Engineer: The site on our target, TTC9C from Flustrina, is a largely helical surface where charged side chains lie among leucines, methionines and aromatic rings. A binder has to cover the greasy parts without leaving buried charges unpaired. Ours is a 94-residue minibinder.

Target sequence: MESLAVDGFSRGSLEKVEHLLREAKKYKEEGNAWYLSKDYRKAIRCYHQSLLYIKSITQGQDTVGTLLGVNQKESLPADVQQTISKLSRDCHNNLAACIMNKDDPDYTKVISYCDLVIDDQPTNAKAHFRKGVSLYNLKDYDTALTSFLKAKDSAGAPDSQINKYINMCHQANKVETQKMKATYQNMFKQMAV

Starting binder: SNSKESEKFKEEIKELIKELKSLSQKEQIKVLKKYLEKVEKIESGKVSPVVMIKSMQPLLKVLEENKDNDEIKILTRKVYKIKYKAGKEWAKEN

Predicted structure:
């Protein structure tokens, strides 16, 4: 039973995985079309549907592997696993972009999607940049600056938008530093005397 | 305040400044990030606020010579925050 189930599952699961991947790709491409039309609500729906198909692949593998005592995730070809990871990253990046383009963006949600991308691909320049913009809008300029520098290092080429935000973070920080100096100026002089 | 810990901190900063002068800017950033994380974890009262503020001043002078680097600007701001946190602690006592 376990020998036949594992062998038949691996072959049958790969065919099912490929079908679910085709559906996930279809919904991502449909989401891209809605995004280009600036219908961010419909784009978000499509990207979430794509992610549901991806979840069906990963959730099904974990359940069967656990029950059989076999690590089913390790049986998938490496190129298939990379395809799933890329597709998931693309959807999370696109969701972050959609949310940022809405009126009154939920920047905390944007950051959570960006973090999922970064956890999988630490050199993803777009995710670092969107995280930086979100932190900037939340007025966390120190953390935003760190994210923008990671975006700059990951971009491979100069980007005027990244540099603009770096300068904006430095300017905001300069103002706060000057306020700190003014507040404690007399105290530091007393220490020196 | 703990005079042994304060003297150890003072010597650490002196050695850090010597090390920084012989390092490339990229290596300076790496060393500073690691050291400042350690300093941020120092428990309140373990190092004298006056010693911390005075020891940090020469470090700021070194960092300000490299103002054009974005990561040095971040680290410089961290040093200012450490200095002013120590100043707040001193003010509560004085």
């Amino acid at each position: 039973m376990e020998s036949l189930a594992v062998d038949g599952f691996s072959r049958g699961s790969l065919e099912k995985v490929e079908h679910l991947l085709r559906e996930a790709k279809k919904y991502k491409e449909e989401g891209n079309a809605w995004y280009l039309s600036k219908d961010y609500r419909k784009a978000i729906r499509c990207y979430h549907q794509s992610l549901l198909y991806i979840k069906s692949i990963t959730q099904g593998q974990d359940t069967v592997g656990t029950l059989l005592g076999v690590n089913q995730k390790e049986s998938l070809p490496a190129d298939v696993q990379q395809t799933i990871s890329k597709l998931s990253r693309d959807c999370h990046n696109n969701l972050a972009a959609c949310i940022m383009n809405k009126d009154d963006p939920d920047y905390t949600k944007v950051i959570s999607y960006c973090d999922l991308v970064i956890d999988d691909q630490p050199t993803n320049a777009k995710a670092h940049f969107r995280k930086g913009v979100s932190l900037y809008n939340l007025k966390d300029y120190d953390t935003a600056l760190t994210s923008f520098l990671k975006a700059k290092d990951s971009a491979g080429a100069p980007d005027s938008q990244i540099n603009k935000y770096i300068n904006m973070c430095h300017q905001a920080n300069k103002v706060e530093t000057q306020k700190m100096k003014a507040t404690y100026q007399n105290m530091f002089k007393q220490m020196a005397v | 305040s703990n005079s042994k810990e304060s003297e150890k901190f003072k010597e650490e900063i002196k050695e850090l400044i010597k090390e920084l002068k012989s390092l490339s800017q990229k290596e300076q950033i790496k060393v500073l990030k690691k050291y400042l994380e350690k300093v941020e974890k120092i428990e309140s009262g373990k190092v004298s606020p006056v010693v911390m503020i005075k020891s940090m001043q020469p470090l700021l002078k070194v960092l300000e010579e490299n103002k054009d680097n974005d990561e040095i600007k971040i680290l410089t701001r961290k040093v200012y925050k450490i200095k002013y946190k120590a100043g707040k602690e001193w003010a509560k006592e004085n």

Analyst: All the structures and outcomes here come from computer models, and none has been checked by experiment.

Engineer: Each design is compared with the parent sequence, meaning the best binder so far. Binder Lys81, on helix 4, forms a salt bridge with target Asp142. Does mutating lysine 81 to arginine favour complex formation?

Analyst: It is predicted to disfavour it, so the parent sequence stays. Arginine keeps the bridge and reaches target Met180, but binder Tyr84 loses target Lys181 and Phe188. The bulkier head may disturb nearby packing.

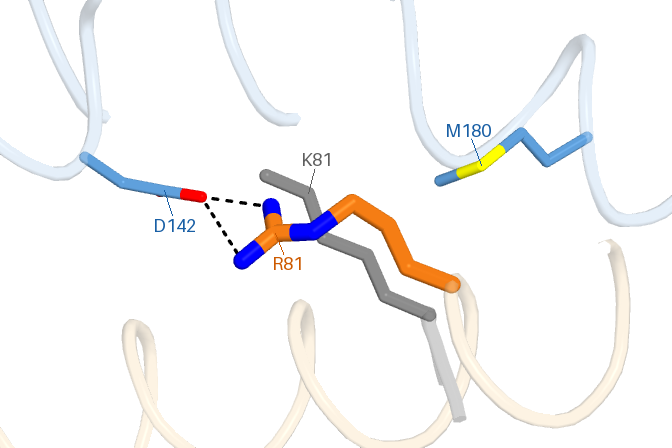
Lysine 81 to arginine beside target Asp142 and Met180, with the old side chain gray, the new one orange and target residues blue. Here and below, any dashes link polar atoms that lie close in one sampled model; the text goes by what most predictions agree on, which may be fewer bonds.

Engineer: Also on helix 4, Ile74 rests against target Leu145 and Leu149, and Lys88 against target Tyr184. What is expected from isoleucine 74 to asparagine together with lysine 88 to glutamate?

Analyst: Probably much diminished binding, and the model finds no reliable arrangement of the complex. Polar asparagine may suit the leucines poorly, but this design cannot separate that from the charge reversal.

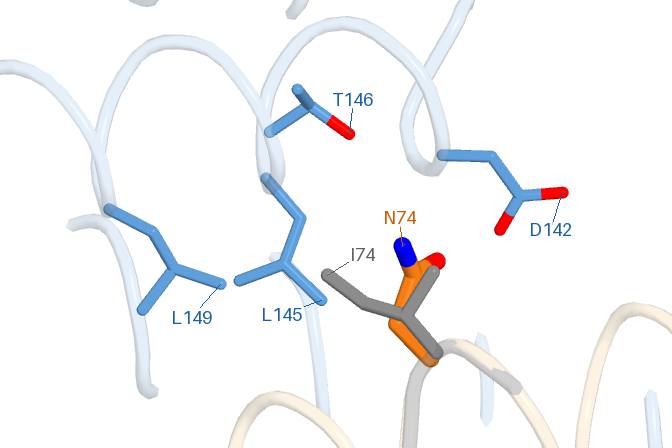
Isoleucine 74 to asparagine, with target Asp142, Leu145, Thr146 and Leu149.

Engineer: Back to the binder's bridge to target Asp142. Where does lysine 81 to glutamate land relative to the parent sequence?

Analyst: Far below it in the prediction, again without a trustworthy structure. An attraction presumably becomes a repulsion between carboxylates.

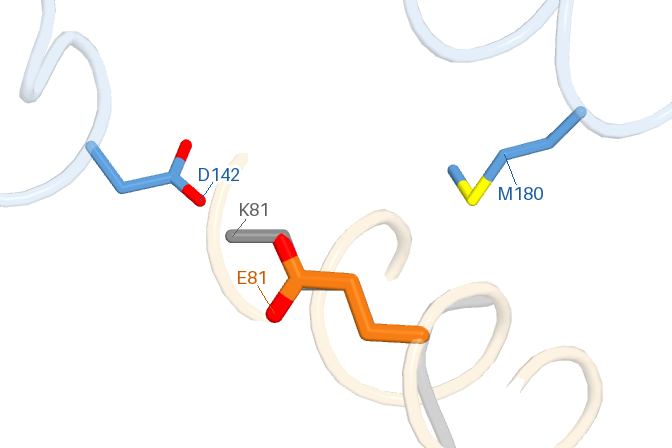
Lysine 81 to glutamate, with target Asp142 and Met180.

Engineer: Further along helix 4, Tyr84 touches target Met180, Lys181, Tyr184 and Phe188, while Trp90 lies on target Met187 and Met191. Would tyrosine 84 to alanine with tryptophan 90 to tyrosine be an upgrade?

Analyst: Yes, a predicted upgrade, and this becomes the parent sequence. Ala84 retains target Met180, and Tyr90 keeps both of its methionines. On binder helix 3, Ile53 trades target Met191 for Tyr184 and Met187, and Lys54 gains target Phe188. Less bulk may let that helix settle closer, though neither mutation can take the credit alone.

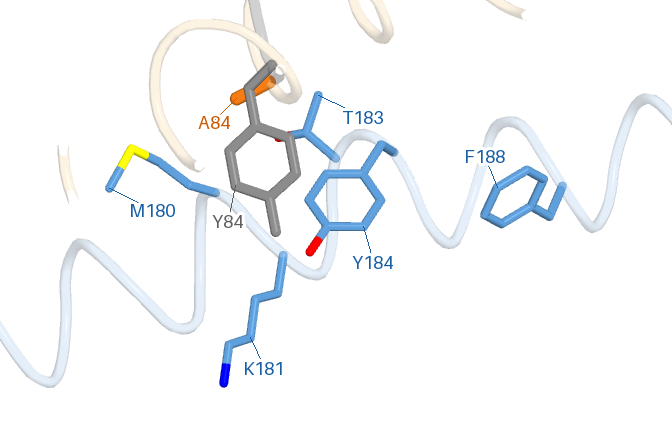
Tyrosine 84 to alanine, with target Met180, Lys181, Thr183, Tyr184 and Phe188.

Engineer: Binder Ile53 now meets target Tyr184, Met187 and Phe188. Does isoleucine 53 to valine make a stronger binder?

Analyst: Yes, stronger by prediction, so valine is carried forward. It keeps target Tyr184 and Met187 but gives up Phe188. Losing a contact doesn't explain a gain, though a shorter hydrophobic side chain may fit more easily.

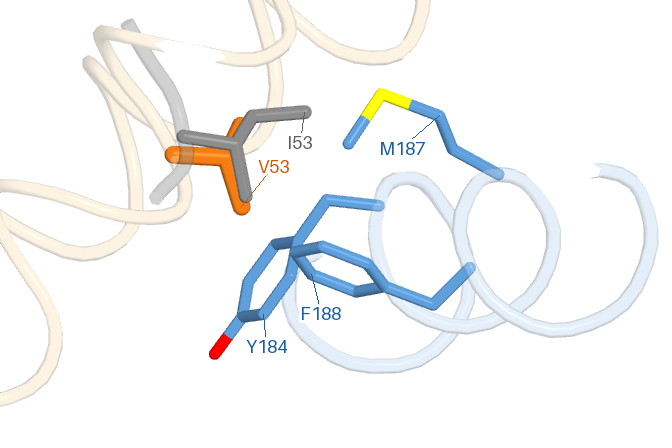
Isoleucine 53 to valine, with target Tyr184, Met187 and Phe188.

Engineer: In this parent sequence, Ala84 sits against target Met180 and Thr183. Is the complex favoured by reverting alanine 84 to tyrosine?

Analyst: Disfavoured, the model says. The ring reaches target Met180 and Tyr184, but binder Val53 exchanges target Tyr184 and Met187 for Met191, and binder Val50 leaves Met187. The ring seems to compete with helix 3 for space. With the mutation isolated, alanine is the preferred residue in this background.

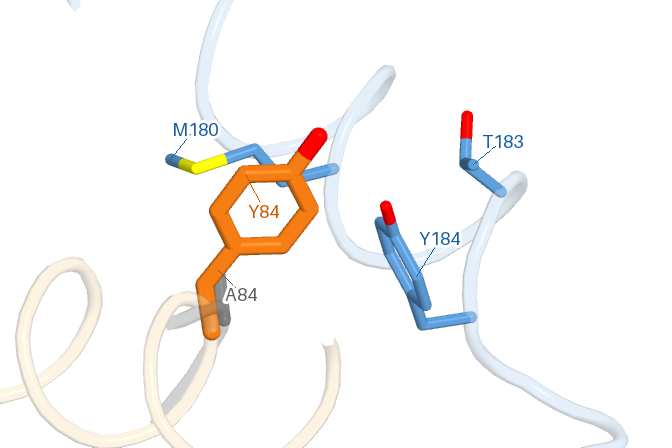
Alanine 84 to tyrosine, with target Met180, Thr183 and Tyr184.

Engineer: Binder Lys88 now only grazes target Thr183. What should we expect from lysine 88 to asparagine?

Analyst: Probably unchanged binding, so lysine stays. Asparagine just brushes the same threonine, and binder Tyr90 picks up target Met191. The positive charge here appears dispensable.

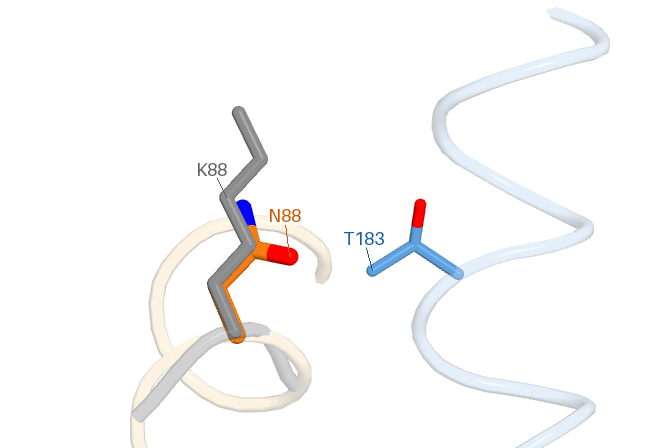
Lysine 88 to asparagine, with target Thr183.

Engineer: Tyr80, on binder helix 4, spreads over target Thr177, Met180, Lys181 and Tyr184, and Tyr90 touches target Met187. Where does tyrosine 80 to lysine plus tyrosine 90 to leucine land?

Analyst: Far below the parent sequence, as computed, with no dependable binding geometry. Both rings go at once, and a positive charge may end up near target Lys181, so the blame can't be assigned from this pair.

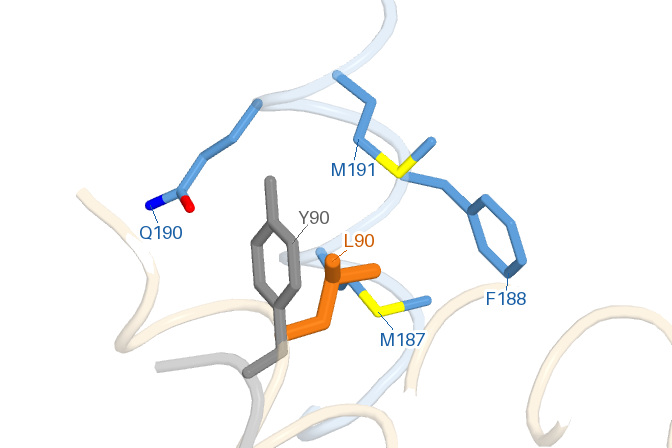
Tyrosine 90 to leucine, laid onto the earlier design's pose, with target Met187, Phe188, Gln190 and Met191.

Engineer: Lys83, on binder helix 4, leans on target Tyr184. Suppose we swap lysine 83 to isoleucine. Is that an upgrade?

Analyst: No, more of a wash in the model, and it isn't kept. Isoleucine holds that contact, binder Leu60 joins it, and binder Lys54 hydrogen-bonds to the backbone of target Met191. However, binder Val50 and Val53 lose target Met187, and Tyr80 loses target Thr177. The changes may cancel.

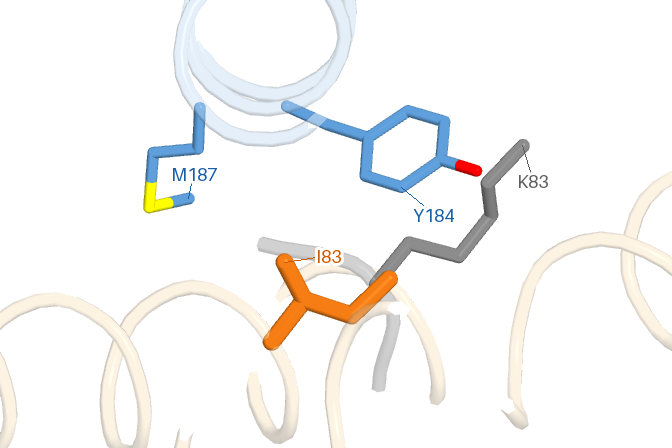
Lysine 83 to isoleucine, with target Tyr184 and Met187.

Engineer: Take binder Tyr80 alone, on that patch from target Thr177 to Tyr184. Is binding stronger with tyrosine 80 to phenylalanine?

Analyst: No, it is predicted to be weaker. Phenylalanine keeps target Thr177, Met180 and Lys181 but loses Tyr184, as does binder Val53. Only the hydroxyl is missing, so it may help seat the ring, although no hydrogen bond from it appears in the parent sequence.

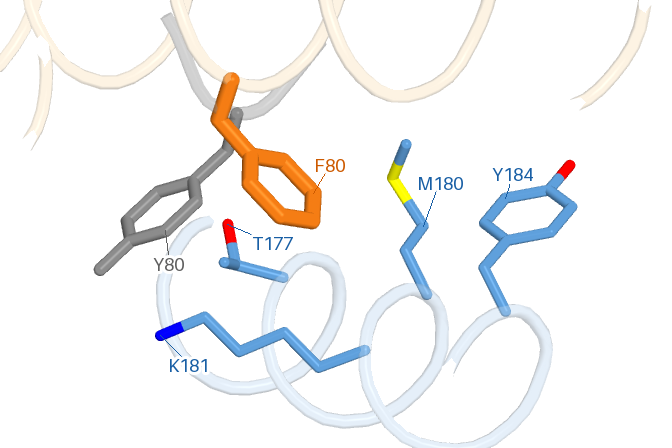
Tyrosine 80 to phenylalanine, with target Thr177, Met180, Lys181 and Tyr184.

Engineer: And the binder ring on target Met187? Does tyrosine 90 to leucine, by itself, favour or disfavour the complex?

Analyst: The prediction strongly disfavours it. Leucine touches target Met187 and Met191, and binder Val50 loses Met187, which hardly explains so large a drop. Methionine often pairs well with aromatic faces, which leucine lacks. This mutation could account for much of the loss in the earlier pair.

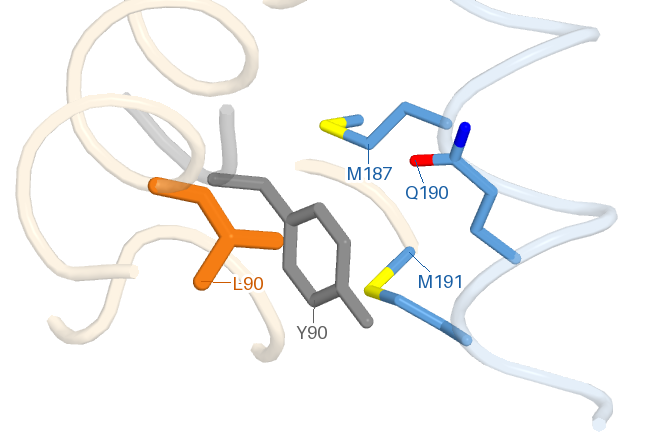
Tyrosine 90 to leucine, with target Met187, Gln190 and Met191.

Engineer: Binder Ala84 still touches target Met180 and Thr183. What is the expected outcome of alanine 84 to valine?

Analyst: Probably diminished binding. The binder shifts on the target, and valine meets target Tyr184 and Phe188 instead. Binder Tyr80 loses target Tyr184, while Val50 and Val53 lose target Met187. Together with the tyrosine result, this suggests little room beyond a methyl group.

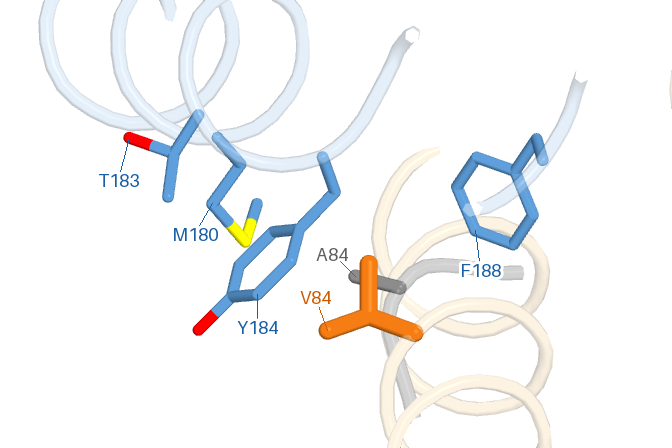
Alanine 84 to valine, with target Met180, Thr183, Tyr184 and Phe188.

Engineer: Binder Lys88 has just that glancing contact with target Thr183. How does lysine 88 to isoleucine compare with the parent sequence?

Analyst: On par in the model, so lysine remains. Isoleucine also only skims the threonine. With polar and hydrophobic replacements both tolerated, the position seems peripheral.

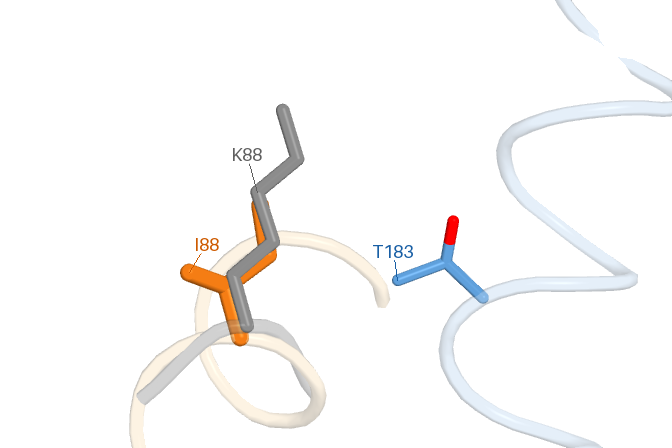
Lysine 88 to isoleucine, with target Thr183.

Engineer: Binder Lys83 still lies against target Tyr184. Would lysine 83 to valine be an upgrade?

Analyst: Yes, a computed upgrade, giving a new parent sequence. Valine stays on target Tyr184. Binder Val53 gains a backbone hydrogen bond to that tyrosine and moves from target Met187 to Met191, whose backbone hydrogen-bonds to binder Lys54. A compact side chain may let helix 3 close in. Isoleucine produced similar shifts without a benefit, so hydrophobicity alone is unlikely to be the reason.

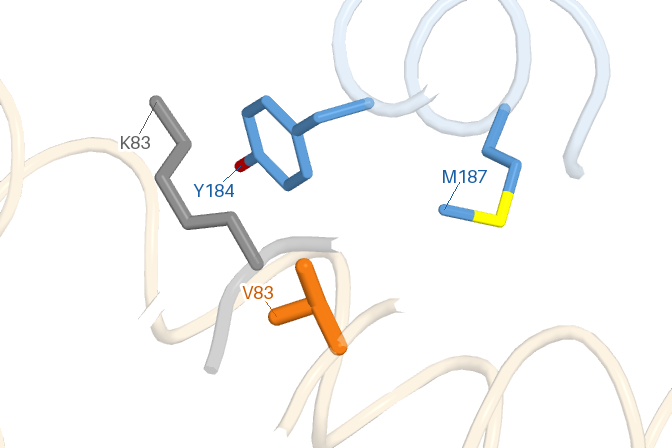
Lysine 83 to valine, with target Tyr184 and Met187.

Engineer: Binder Ile74 now contacts target Leu145. Does isoleucine 74 to serine give a stronger binder?

Analyst: No, a weaker one is predicted. Serine hydrogen-bonds to target Asp142 but leaves Leu145. Binder Asp70 and Glu71 lose target Leu149, and Asp70 loses its hydrogen bond to target His170. The new polar contact apparently doesn't repay the lost hydrophobic cover, which also fits the design containing asparagine here.

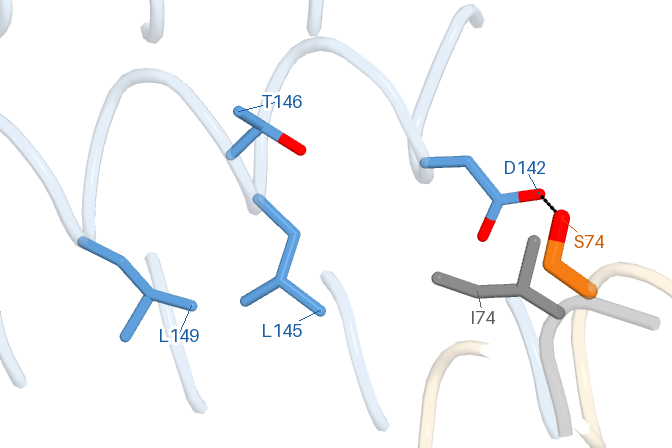
Isoleucine 74 to serine, with target Asp142, Leu145, Thr146 and Leu149.

Engineer: In this parent sequence, Tyr80 covers target Met180, Lys181 and Tyr184. Is complex formation favoured by tyrosine 80 to glutamate?

Analyst: It is heavily disfavoured in the model. Glutamate keeps only target Met180 and makes no bridge to Lys181. Binder Val53 and Gln57 lose their backbone hydrogen bonds to target Tyr184. A carboxylate is probably costly on this largely nonpolar patch.

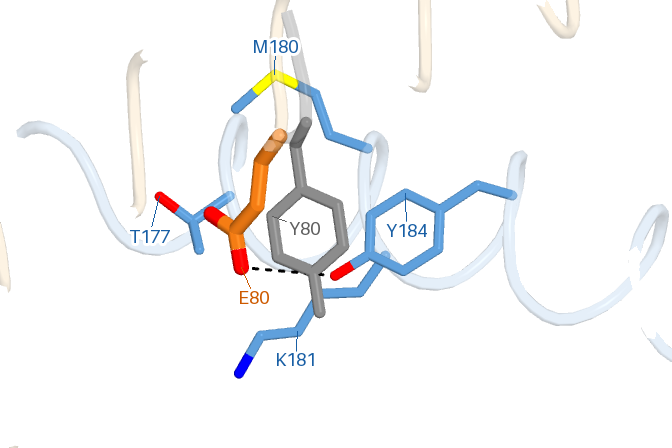
Tyrosine 80 to glutamate, with target Thr177, Met180, Lys181 and Tyr184.

Engineer: Starting from the same ring and contacts, what is expected of tyrosine 80 to valine?

Analyst: Probably diminished binding. Valine touches target Met180 and Lys181 but not Tyr184, and the same backbone hydrogen bonds disappear. It seems too short to span the patch.

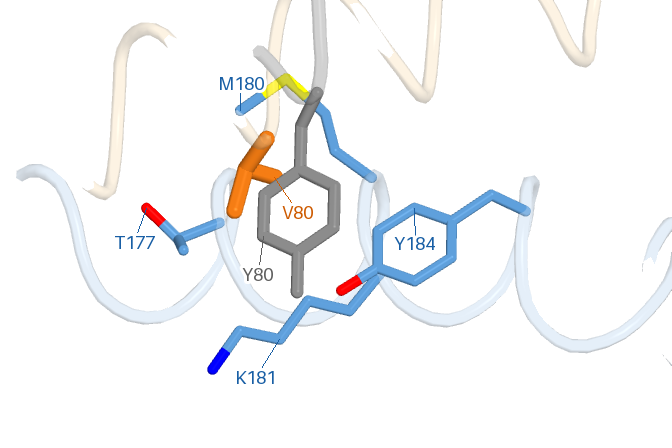
Tyrosine 80 to valine, with target Thr177, Met180, Lys181 and Tyr184.

Engineer: And where does tyrosine 80 to methionine, on that same patch, land?

Analyst: Below the parent sequence, by prediction. Methionine reaches target Thr177, Met180 and Tyr184, yet loses Lys181, and those hydrogen bonds vanish again. Reach alone seems insufficient. Since phenylalanine also fell short, the ring and its hydroxyl may both matter.

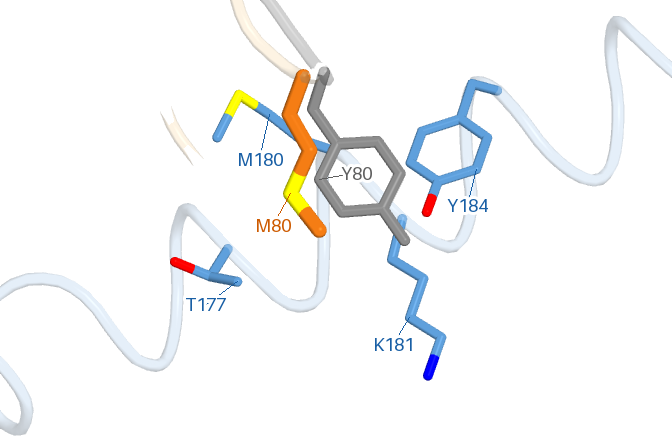
Tyrosine 80 to methionine, with target Thr177, Met180, Lys181 and Tyr184.

Engineer: Which design is best overall?

Analyst: The one carrying isoleucine 53 to valine, lysine 83 to valine, tyrosine 84 to alanine and tryptophan 90 to tyrosine. It is predicted to bind far better than the start, with a confidently modelled interface.

Final binder: SNSKESEKFKEEIKELIKELKSLSQKEQIKVLKKYLEKVEKIESGKVSPVVMVKSMQPLLKVLEENKDNDEIKILTRKVYKIVAKAGKEYAKEN

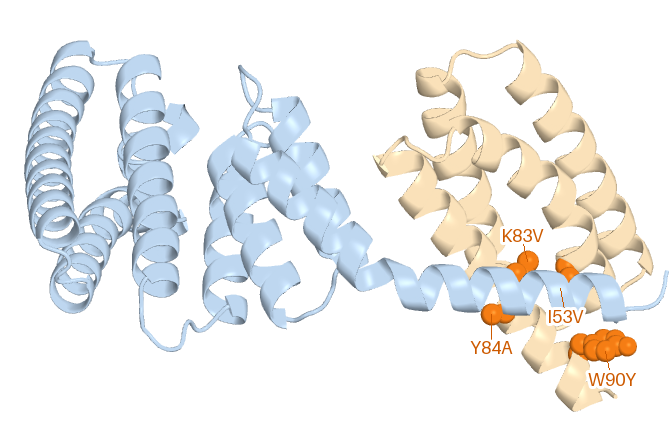
The whole final complex, with the target pale blue, the binder pale orange and side chains that differ from the start as orange spheres.

Engineer: So what does this target want from a binder?

Analyst: At one end of the site, the predictions favour hydrophobic Ile74 against target Leu145 and Lys81 paired with target Asp142. Binder Arg77 bridges to target Asp142 and Glu176, and binder Asp70 hydrogen-bonds to target His170, though neither was varied. Toward the other end, they favour tyrosine at binder position 80, across target Met180, Lys181 and Tyr184, and an aromatic ring at 90 against the methionines. Compact residues, valine at 53 and 83 and alanine at 84, seem to let helix 3 meet target Tyr184, Phe188 and Met191. Binder position 88 tolerates asparagine or isoleucine. The predictions argue against acids at 80 or 81, arginine at 81, a small polar residue at 74, extra bulk at 84, leucine at 90, and every tested replacement for Tyr80.